The starting design is a 67-residue minibinder that lays two helices and their connecting loop against EIIBCA-Man, a protein from Lachnospiraceae.

Target sequence: MKILCVTKCPTGMVQTYVAAEKLEQAGKKLGVDLSVETQGAMGIQNQFSPEQIDEADYIVIAADVAIDEASRFGNKKLYVTSLEDAIVHPEQILESLTTKSYSYQDAAVSNKKILG

Starting binder: GGEEVLDEEYLRRVLERVEEYYEDFVEMERYYKNGLISEATFRRFLRNNKRAIRELIEEVRRALANQ

This is the structural model for those sequences.
Amino acid sequence: MKILCVTKCPTGMVQTYVAAEKLEQAGKKLGVDLSVETQGAMGIQNQFSPEQIDEADYIVIAADVAIDEASRFGNKKLYVTSLEDAIVHPEQILESLTTKSYSYQDAAVSNKKILG
Amino acid sequence: GGEEVLDEEYLRRVLERVEEYYEDFVEMERYYKNGLISEATFRRFLRNNKRAIRELIEEVRRALANQ
């Protein structure tokens, strides 16, 4: 199972890096292939390649503001949540992806602020 | 918005970015020193922060060269 996560914070990079670390640690603990792209004032860091996106089973969006380049995920199943949720409940997020992720189209309807 | 020009508004925006990069570094260093993030995460931040600063410097140099 391959998971890609995006983290973005409106007020600086600290929470995006903390969330990224928590998600990476949860992925390692659960034995899943997980990578994190951070977005913020310094731009997009560790940006996913088209091949990574194509191979991904799930996309986690842990963001409190609109993410950049969300349309890249148009054919993917998404789980959209807050940065705080990713920091506090990273394993629960990853364990729920098979039952609580939505198509991009459905996720975008419910998360216009984040996905546009 | 048309073209970017080297004026007070541009300089103010550059200053805000420099201040933000500095504040990010101060807070990330504090988190690392307090055990709130790993060394690996802190080193990744440092590489990214250094790159962002270098890119800003080059952007400003290009703007100055176009005077």
């Amino acid at each position: 199972m391959k998971i890609l996560c995006v983290t973005k914070c409106p007020t600086g990079m600290v929470q995006t890096y903390v969330a990224a670390e928590k998600l990476e640690q949860a992925g390692k603990k659960l034995g899943v292939d997980l990578s994190v792209e951070t977005q913020g004032a310094m731009g997009i860091q560790n940006q996913f390649s088209p091949e990574q996106i194509d191979e991904a089973d799930y996309i986690v969006i842990a963001a409190d503001v609109a993410i950049d380049e969300a349309s890249r995920f148009g054919n993917k199943k998404l789980y959209v949540t807050s940065l705080e949720d990713a920091i506090v409940h990273p394993e629960q997020i990853l364990e729920s992806l098979t039952t609580k992720s939505y198509s991009y189209q459905d996720a975008a309807v419910s998360n216009k602020k984040i996905l546009g | 918005g048309g073209e970017e020009v080297l004026d007070e508004e541009y300089l103010r925006r550059v200053l805000e970015r420099v201040e933000e990069y500095y504040e990010d570094f101060v807070e990330m260093e504090r988190y690392y020193k307090n055990g709130l993030i790993s060394e690996a995460t802190f080193r990744r931040f440092l590489r990214n922060n250094k790159r962002a600063i270098r890119e800003l410097i080059e952007e400003v140099r290009r703007a100055l060269a176009n005077q």

Every structure and every effect on binding described here is computed, not measured.

On the binder's first helix, Glu27, Met28 and Tyr31 gather around target Val14, while Asp24 hydrogen-bonds to the backbone of target Met13. On the second, Phe45, Asn49 and Ala52 rest against target Met42. Binder Ser38, in the loop, and nearby Thr41 hydrogen-bond to target Glu21. Each variant is made from, and compared with, the best design so far, called the incumbent. Edits are always to the binder.

The first variant puts phenylalanine in place of Asp24, tyrosine in place of Arg44 and glutamine in place of Phe45, and is predicted to be severely damaging. No reliable pose emerges, so its new contacts are unknown. Phenylalanine cannot supply aspartate's hydrogen bond to target Met13, tyrosine cannot keep arginine's salt bridge to target Glu24, and glutamine removes a ring from target Tyr17 and Met42. Any of these could matter.

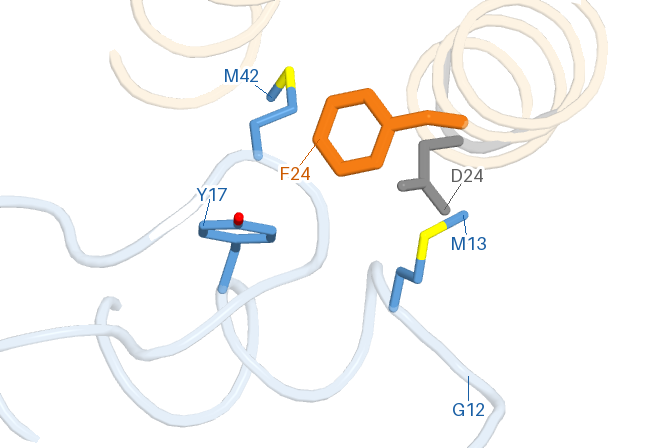
Phenylalanine in place of Asp24, with the old side chain gray, the new one orange, and target Gly12, Met13, Tyr17 and Met42 blue. Each close-up shows one of several predicted models, with close polar atoms joined by dashes; the text follows the consensus of the predictions, so the two can differ.

Phenylalanine in place of Arg44, with lysine in place of Ala52, is also predicted to be highly damaging. The binder's placement becomes uncertain. Beyond giving up the salt bridge, this pair puts a long, charged side chain where a methyl group meets target Met42, which may crowd that spot.

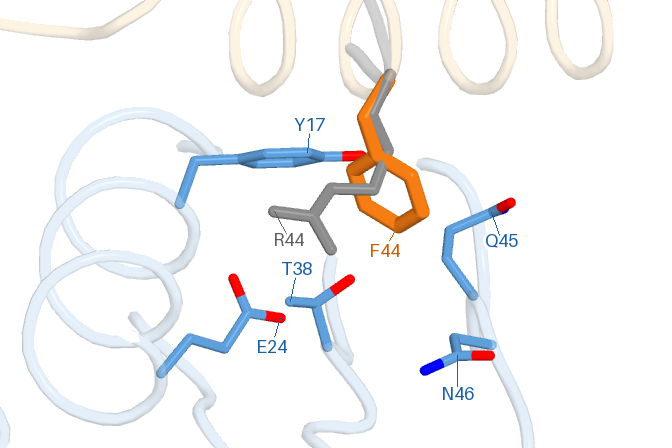
Phenylalanine in place of Arg44, overlaid on the earlier pose near target Tyr17, Glu24 and Gln45.

With alanine in place of Asp24 and glycine in place of Ala52, the predicted effect is damaging. There is no dependable pose to inspect, but both edits remove interacting atoms: the carboxylate that bonds to target Met13 and the methyl against target Met42. Glycine also tends to destabilize helices.

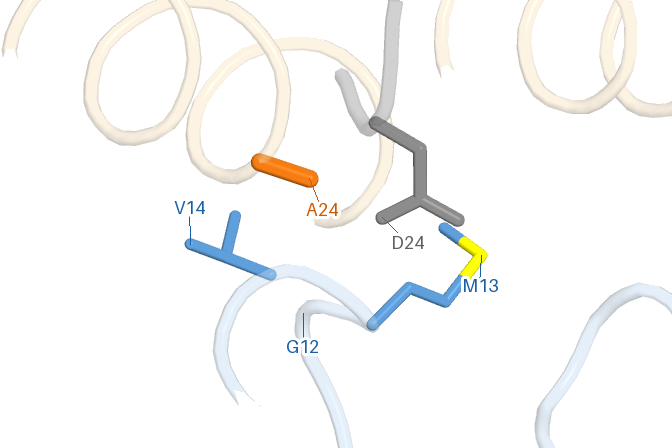
Alanine in place of Asp24, beside target Gly12, Met13 and Val14.

Tryptophan in place of both Met28 and Asn49 is predicted to be very damaging. In the incumbent, the methionine lies against target Val14 and Tyr17, and the asparagine against target Met42. Bulky, rigid rings on both helices might hold the binder off the surface, though the modelled complex is too uncertain to show it.

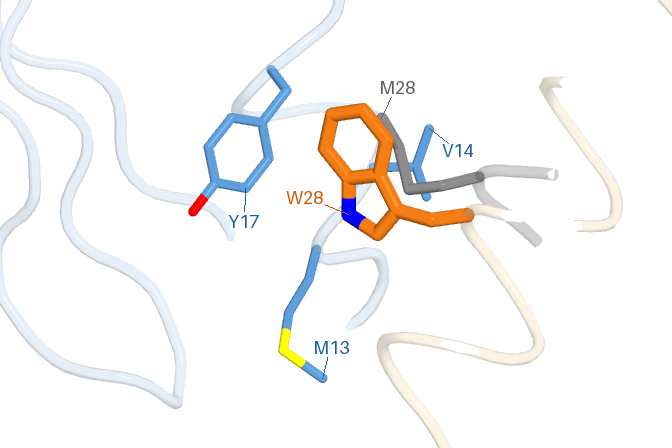
Tryptophan in place of Met28, with target Met13, Val14 and Tyr17.

Next come leucine in place of Glu27 and methionine in place of Leu36, a pair predicted to be damaging. The glutamate touches target Val14, while the loop leucine has no steady partner on the target. Leucine would seem a reasonable neighbor for valine, so the old contacts do not explain the result, and the new ones are unresolved.

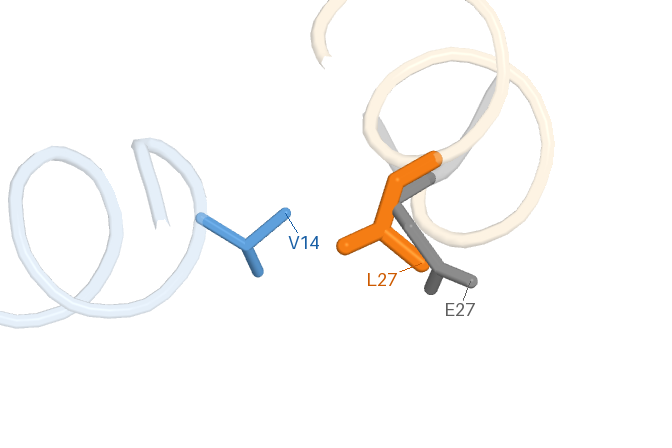
Leucine in place of Glu27, next to target Val14.

A variant with leucine in place of Tyr21, tyrosine in place of Glu27 and tryptophan in place of Tyr31 is predicted to be strongly damaging. Binder Tyr21 normally meets target Met42, and Tyr31 covers target Val14 and Val18 while hydrogen-bonding to target Gln15. No clear pose is found. Enlarging neighboring side chains around target Val14 may spoil the first helix's fit.

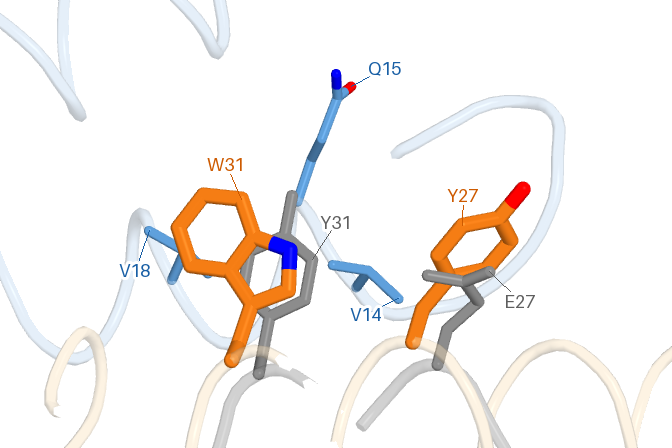
Tryptophan in place of Tyr31 and tyrosine in place of Glu27, near target Val14, Gln15 and Val18.

Isoleucine in place of Ser38, glutamine in place of Arg44 and leucine in place of Asn48 are together predicted to be severely damaging. The original side chains make polar links to target Glu21, Glu24 and Tyr17, respectively. Hydrocarbon side chains cannot hydrogen-bond and glutamine has no charge, so losing those links is a plausible cause, although the variant cannot be placed with confidence.

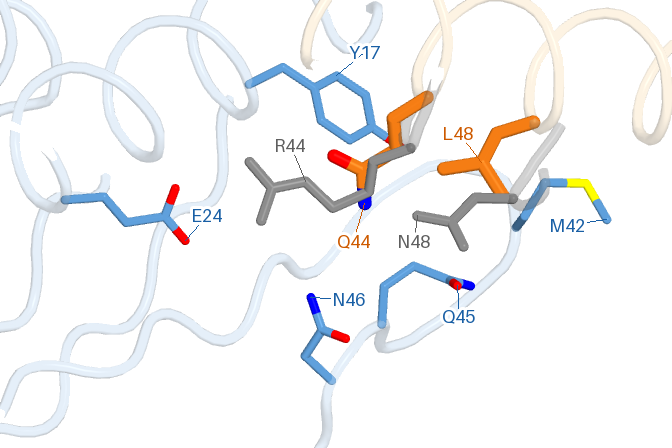
Leucine in place of Asn48 and glutamine in place of Arg44, with target Tyr17, Glu24 and Gln45.

For isoleucine in place of Glu27, lysine in place of Thr41 and tyrosine in place of Asn48, the prediction is again highly damaging. Binder Thr41 sits against target Tyr17 while bonding to target Glu21, and Asn48 reaches target Tyr17 and Gln45. Larger replacements may not fit around that tyrosine, but there is no trustworthy pose to check.

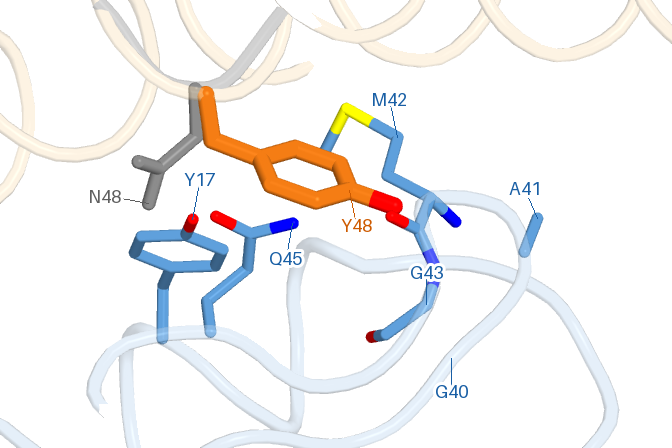
Tyrosine in place of Asn48, superimposed on the earlier pose beside target Tyr17, Met42 and Gln45.

Valine in place of Glu27 plus leucine in place of Met28 is predicted to be damaging. Both original residues touch target Val14, and the variant's contacts are uncertain. Valine's modest helix propensity or leucine's branched shape could be responsible. Offering hydrophobic residues to a hydrophobic patch is apparently not enough.

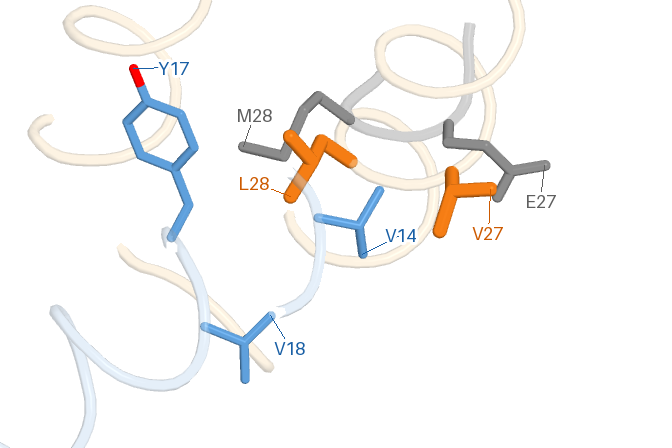
Leucine in place of Met28 and valine in place of Glu27, near target Val14, Tyr17 and Val18.

Putting glutamate in place of Asp24 and glycine in place of Ala52 is likewise predicted to be damaging. The pose is again unsettled. Glutamate keeps the charge but may overreach the backbone of target Met13. However, this glycine also accompanies the earlier alanine edit at position 24, so it could account for both results.

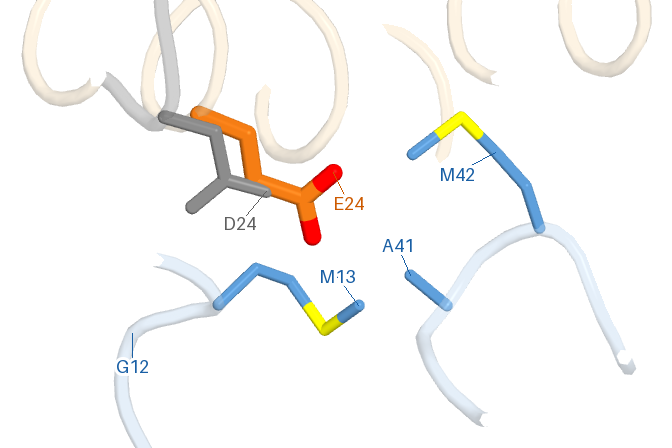
Glutamate in place of Asp24, with target Gly12, Met13, Ala41 and Met42.

Another variant combines tyrosine in place of Glu20, serine in place of Thr41 and lysine in place of Arg44, and its predicted effect is damaging. It adds a ring where the incumbent meets target Ala41, removes a methyl near target Tyr17 and shortens the partner of target Glu24. Without a reliable pose or separate edits, the cause stays open.

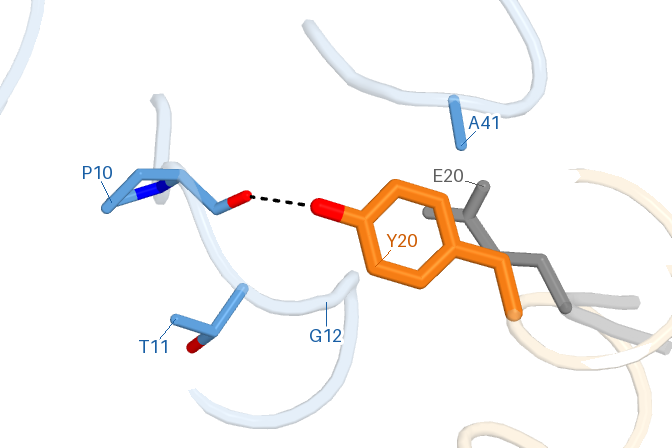
Tyrosine in place of Glu20, beside target Pro10, Thr11, Gly12 and Ala41.

Isoleucine in place of Glu20, with tyrosine in place of Phe42, is predicted to be advantageous. Where the glutamate rests on target Ala41, isoleucine only grazes target Gly12 and Ala41, and binder position 42 has no steady contact before or after. Elsewhere, binder Asp24 gains packing against target Gly12, and binder Asn48 gains a hydrogen bond to target Gln45. The benefit may therefore come from a subtle reseating of the binder. Both edits pass into the new incumbent.

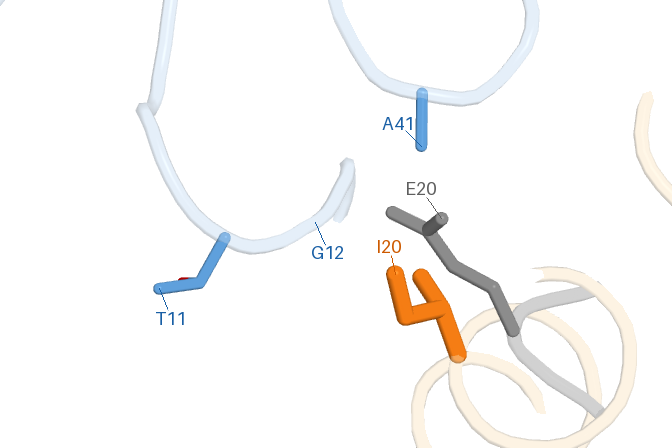
Isoleucine in place of Glu20, near target Thr11, Gly12 and Ala41.

With valine in place of Met28 and aspartate in place of Asn48, the prediction is advantageous as well. Valine gives up methionine's contact with target Tyr17 and just brushes target Val14. Aspartate keeps the hydrogen bond to target Tyr17 and now packs against it too, while still touching target Gln45 without bonding to it. Binder Phe45 gains contact with target Met13 and Val14, perhaps because the smaller valine leaves room for its ring. Neither edit can be credited alone, and both are carried forward.

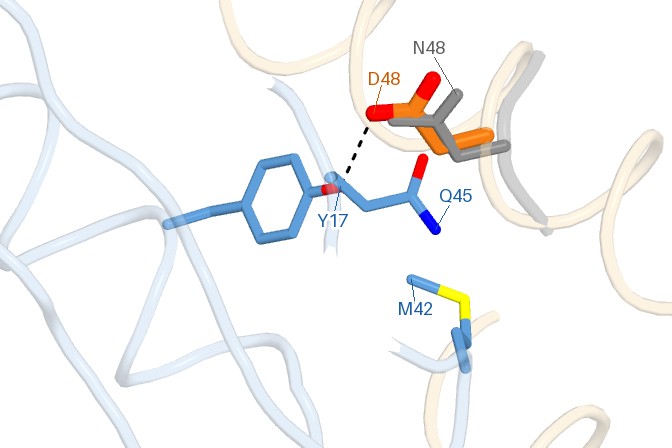
Aspartate in place of Asn48, with target Tyr17, Met42 and Gln45.

Leucine in place of Arg30, phenylalanine in place of Tyr31 and arginine in place of Lys50 are predicted to be tolerated, with essentially no change. Positions 30 and 50 make no lasting target contact in either form. Phenylalanine stays on target Val14 and Val18 and trades the hydrogen bond to target Gln15 for packing, suggesting that the ring matters more than its hydroxyl. The incumbent stays.

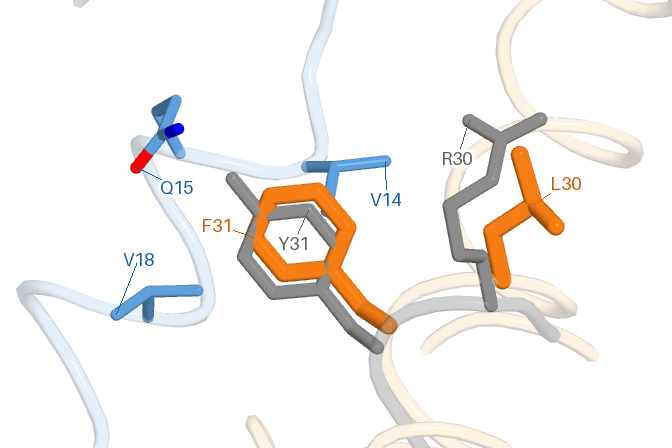
Phenylalanine in place of Tyr31 and leucine in place of Arg30, shown with target Val14, Gln15 and Val18.

The combination of arginine in place of Glu16, lysine in place of Arg44 and glutamine in place of Asn49 is predicted to be advantageous. Position 44 exchanges its salt bridge with target Glu24 for packing on target Tyr17, a role that suits lysine's flexible hydrocarbon stem. Glutamine keeps the contact with target Met42, and position 16 has no steady partner either way. Binder Val28 settles against target Val14, while binder Thr41 loses its packing on target Glu21.

The salt bridge thus looks dispensable here. Still, the same lysine appears in an earlier damaging variant, so its value may depend on the edits around it. All three edits join the incumbent.

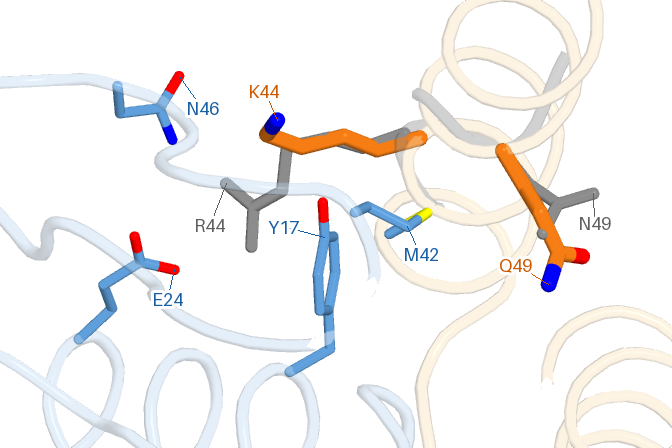
Lysine in place of Arg44 and glutamine in place of Asn49, near target Tyr17, Glu24, Met42 and Asn46.

Lysine in place of Arg17, alongside phenylalanine in place of Tyr31, is predicted to be neutral. Binder position 17 makes no steady contact with either side chain. In this incumbent Tyr31 already lacks its hydrogen bond, and phenylalanine preserves the packing on target Val14 and Val18 while also touching target Gln15. The hydroxyl again seems optional, and neither edit is kept.

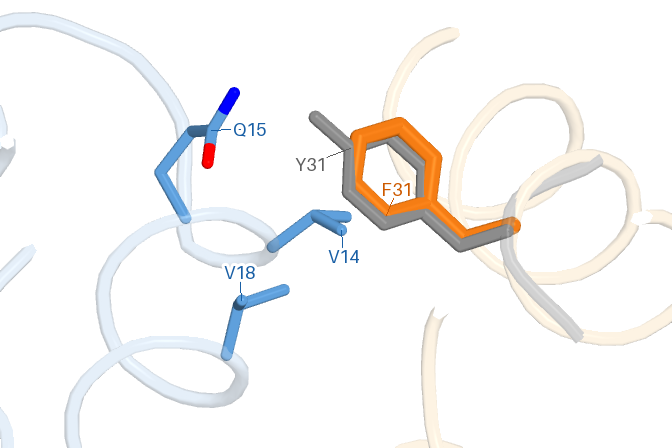
Phenylalanine in place of Tyr31, beside target Val14, Gln15 and Val18.

The best design overall is therefore the incumbent carrying Arg16, Ile20, Val28, Tyr42, Lys44, Asp48 and Gln49. Its modelled pose is confident, and its predicted binding is far better than that of the starting design.

Final binder: GGEEVLDEEYLRRVLRRVEIYYEDFVEVERYYKNGLISEATYRKFLRDQKRAIRELIEEVRRALANQ

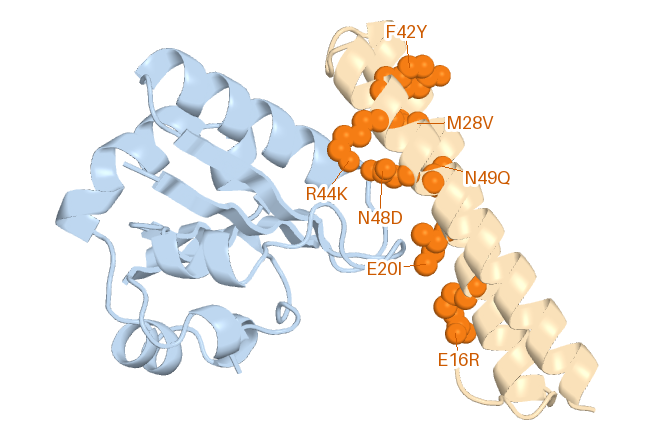
The whole final complex, with the target pale blue, the binder pale orange and side chains that differ from the start as orange spheres.

Against this target, the predictions favor a binder that covers target Val14, Tyr17 and Met42 closely without crowding them. Binder Phe45 touches all of these and target Met13, with a compact Val28 also meeting target Val14. An aromatic ring at binder position 31, either tyrosine or phenylalanine, covers target Val14 and Val18. Binder Ile20 meets target Ala41, Lys44 lies against target Tyr17, and Gln49 and the small Ala52 sit against target Met42.

Around that packing, the favored design uses mostly short polar side chains: Asp24 for the backbone of target Met13, Ser38 and Thr41 for target Glu21, and Asp48 for target Tyr17. Binder Arg51 also hydrogen-bonds to target Gln45. Binder Glu27 is worth keeping against target Val14, since every variant that replaces it fares worse.

The predictions disfavor combinations that strip out those short polar groups, put large rings at binder positions 24, 28, 48 or 49, or replace Ala52 with glycine or lysine. Because every variant changes several residues, these preferences are best read as applying to sets of edits, with each residue's share an inference.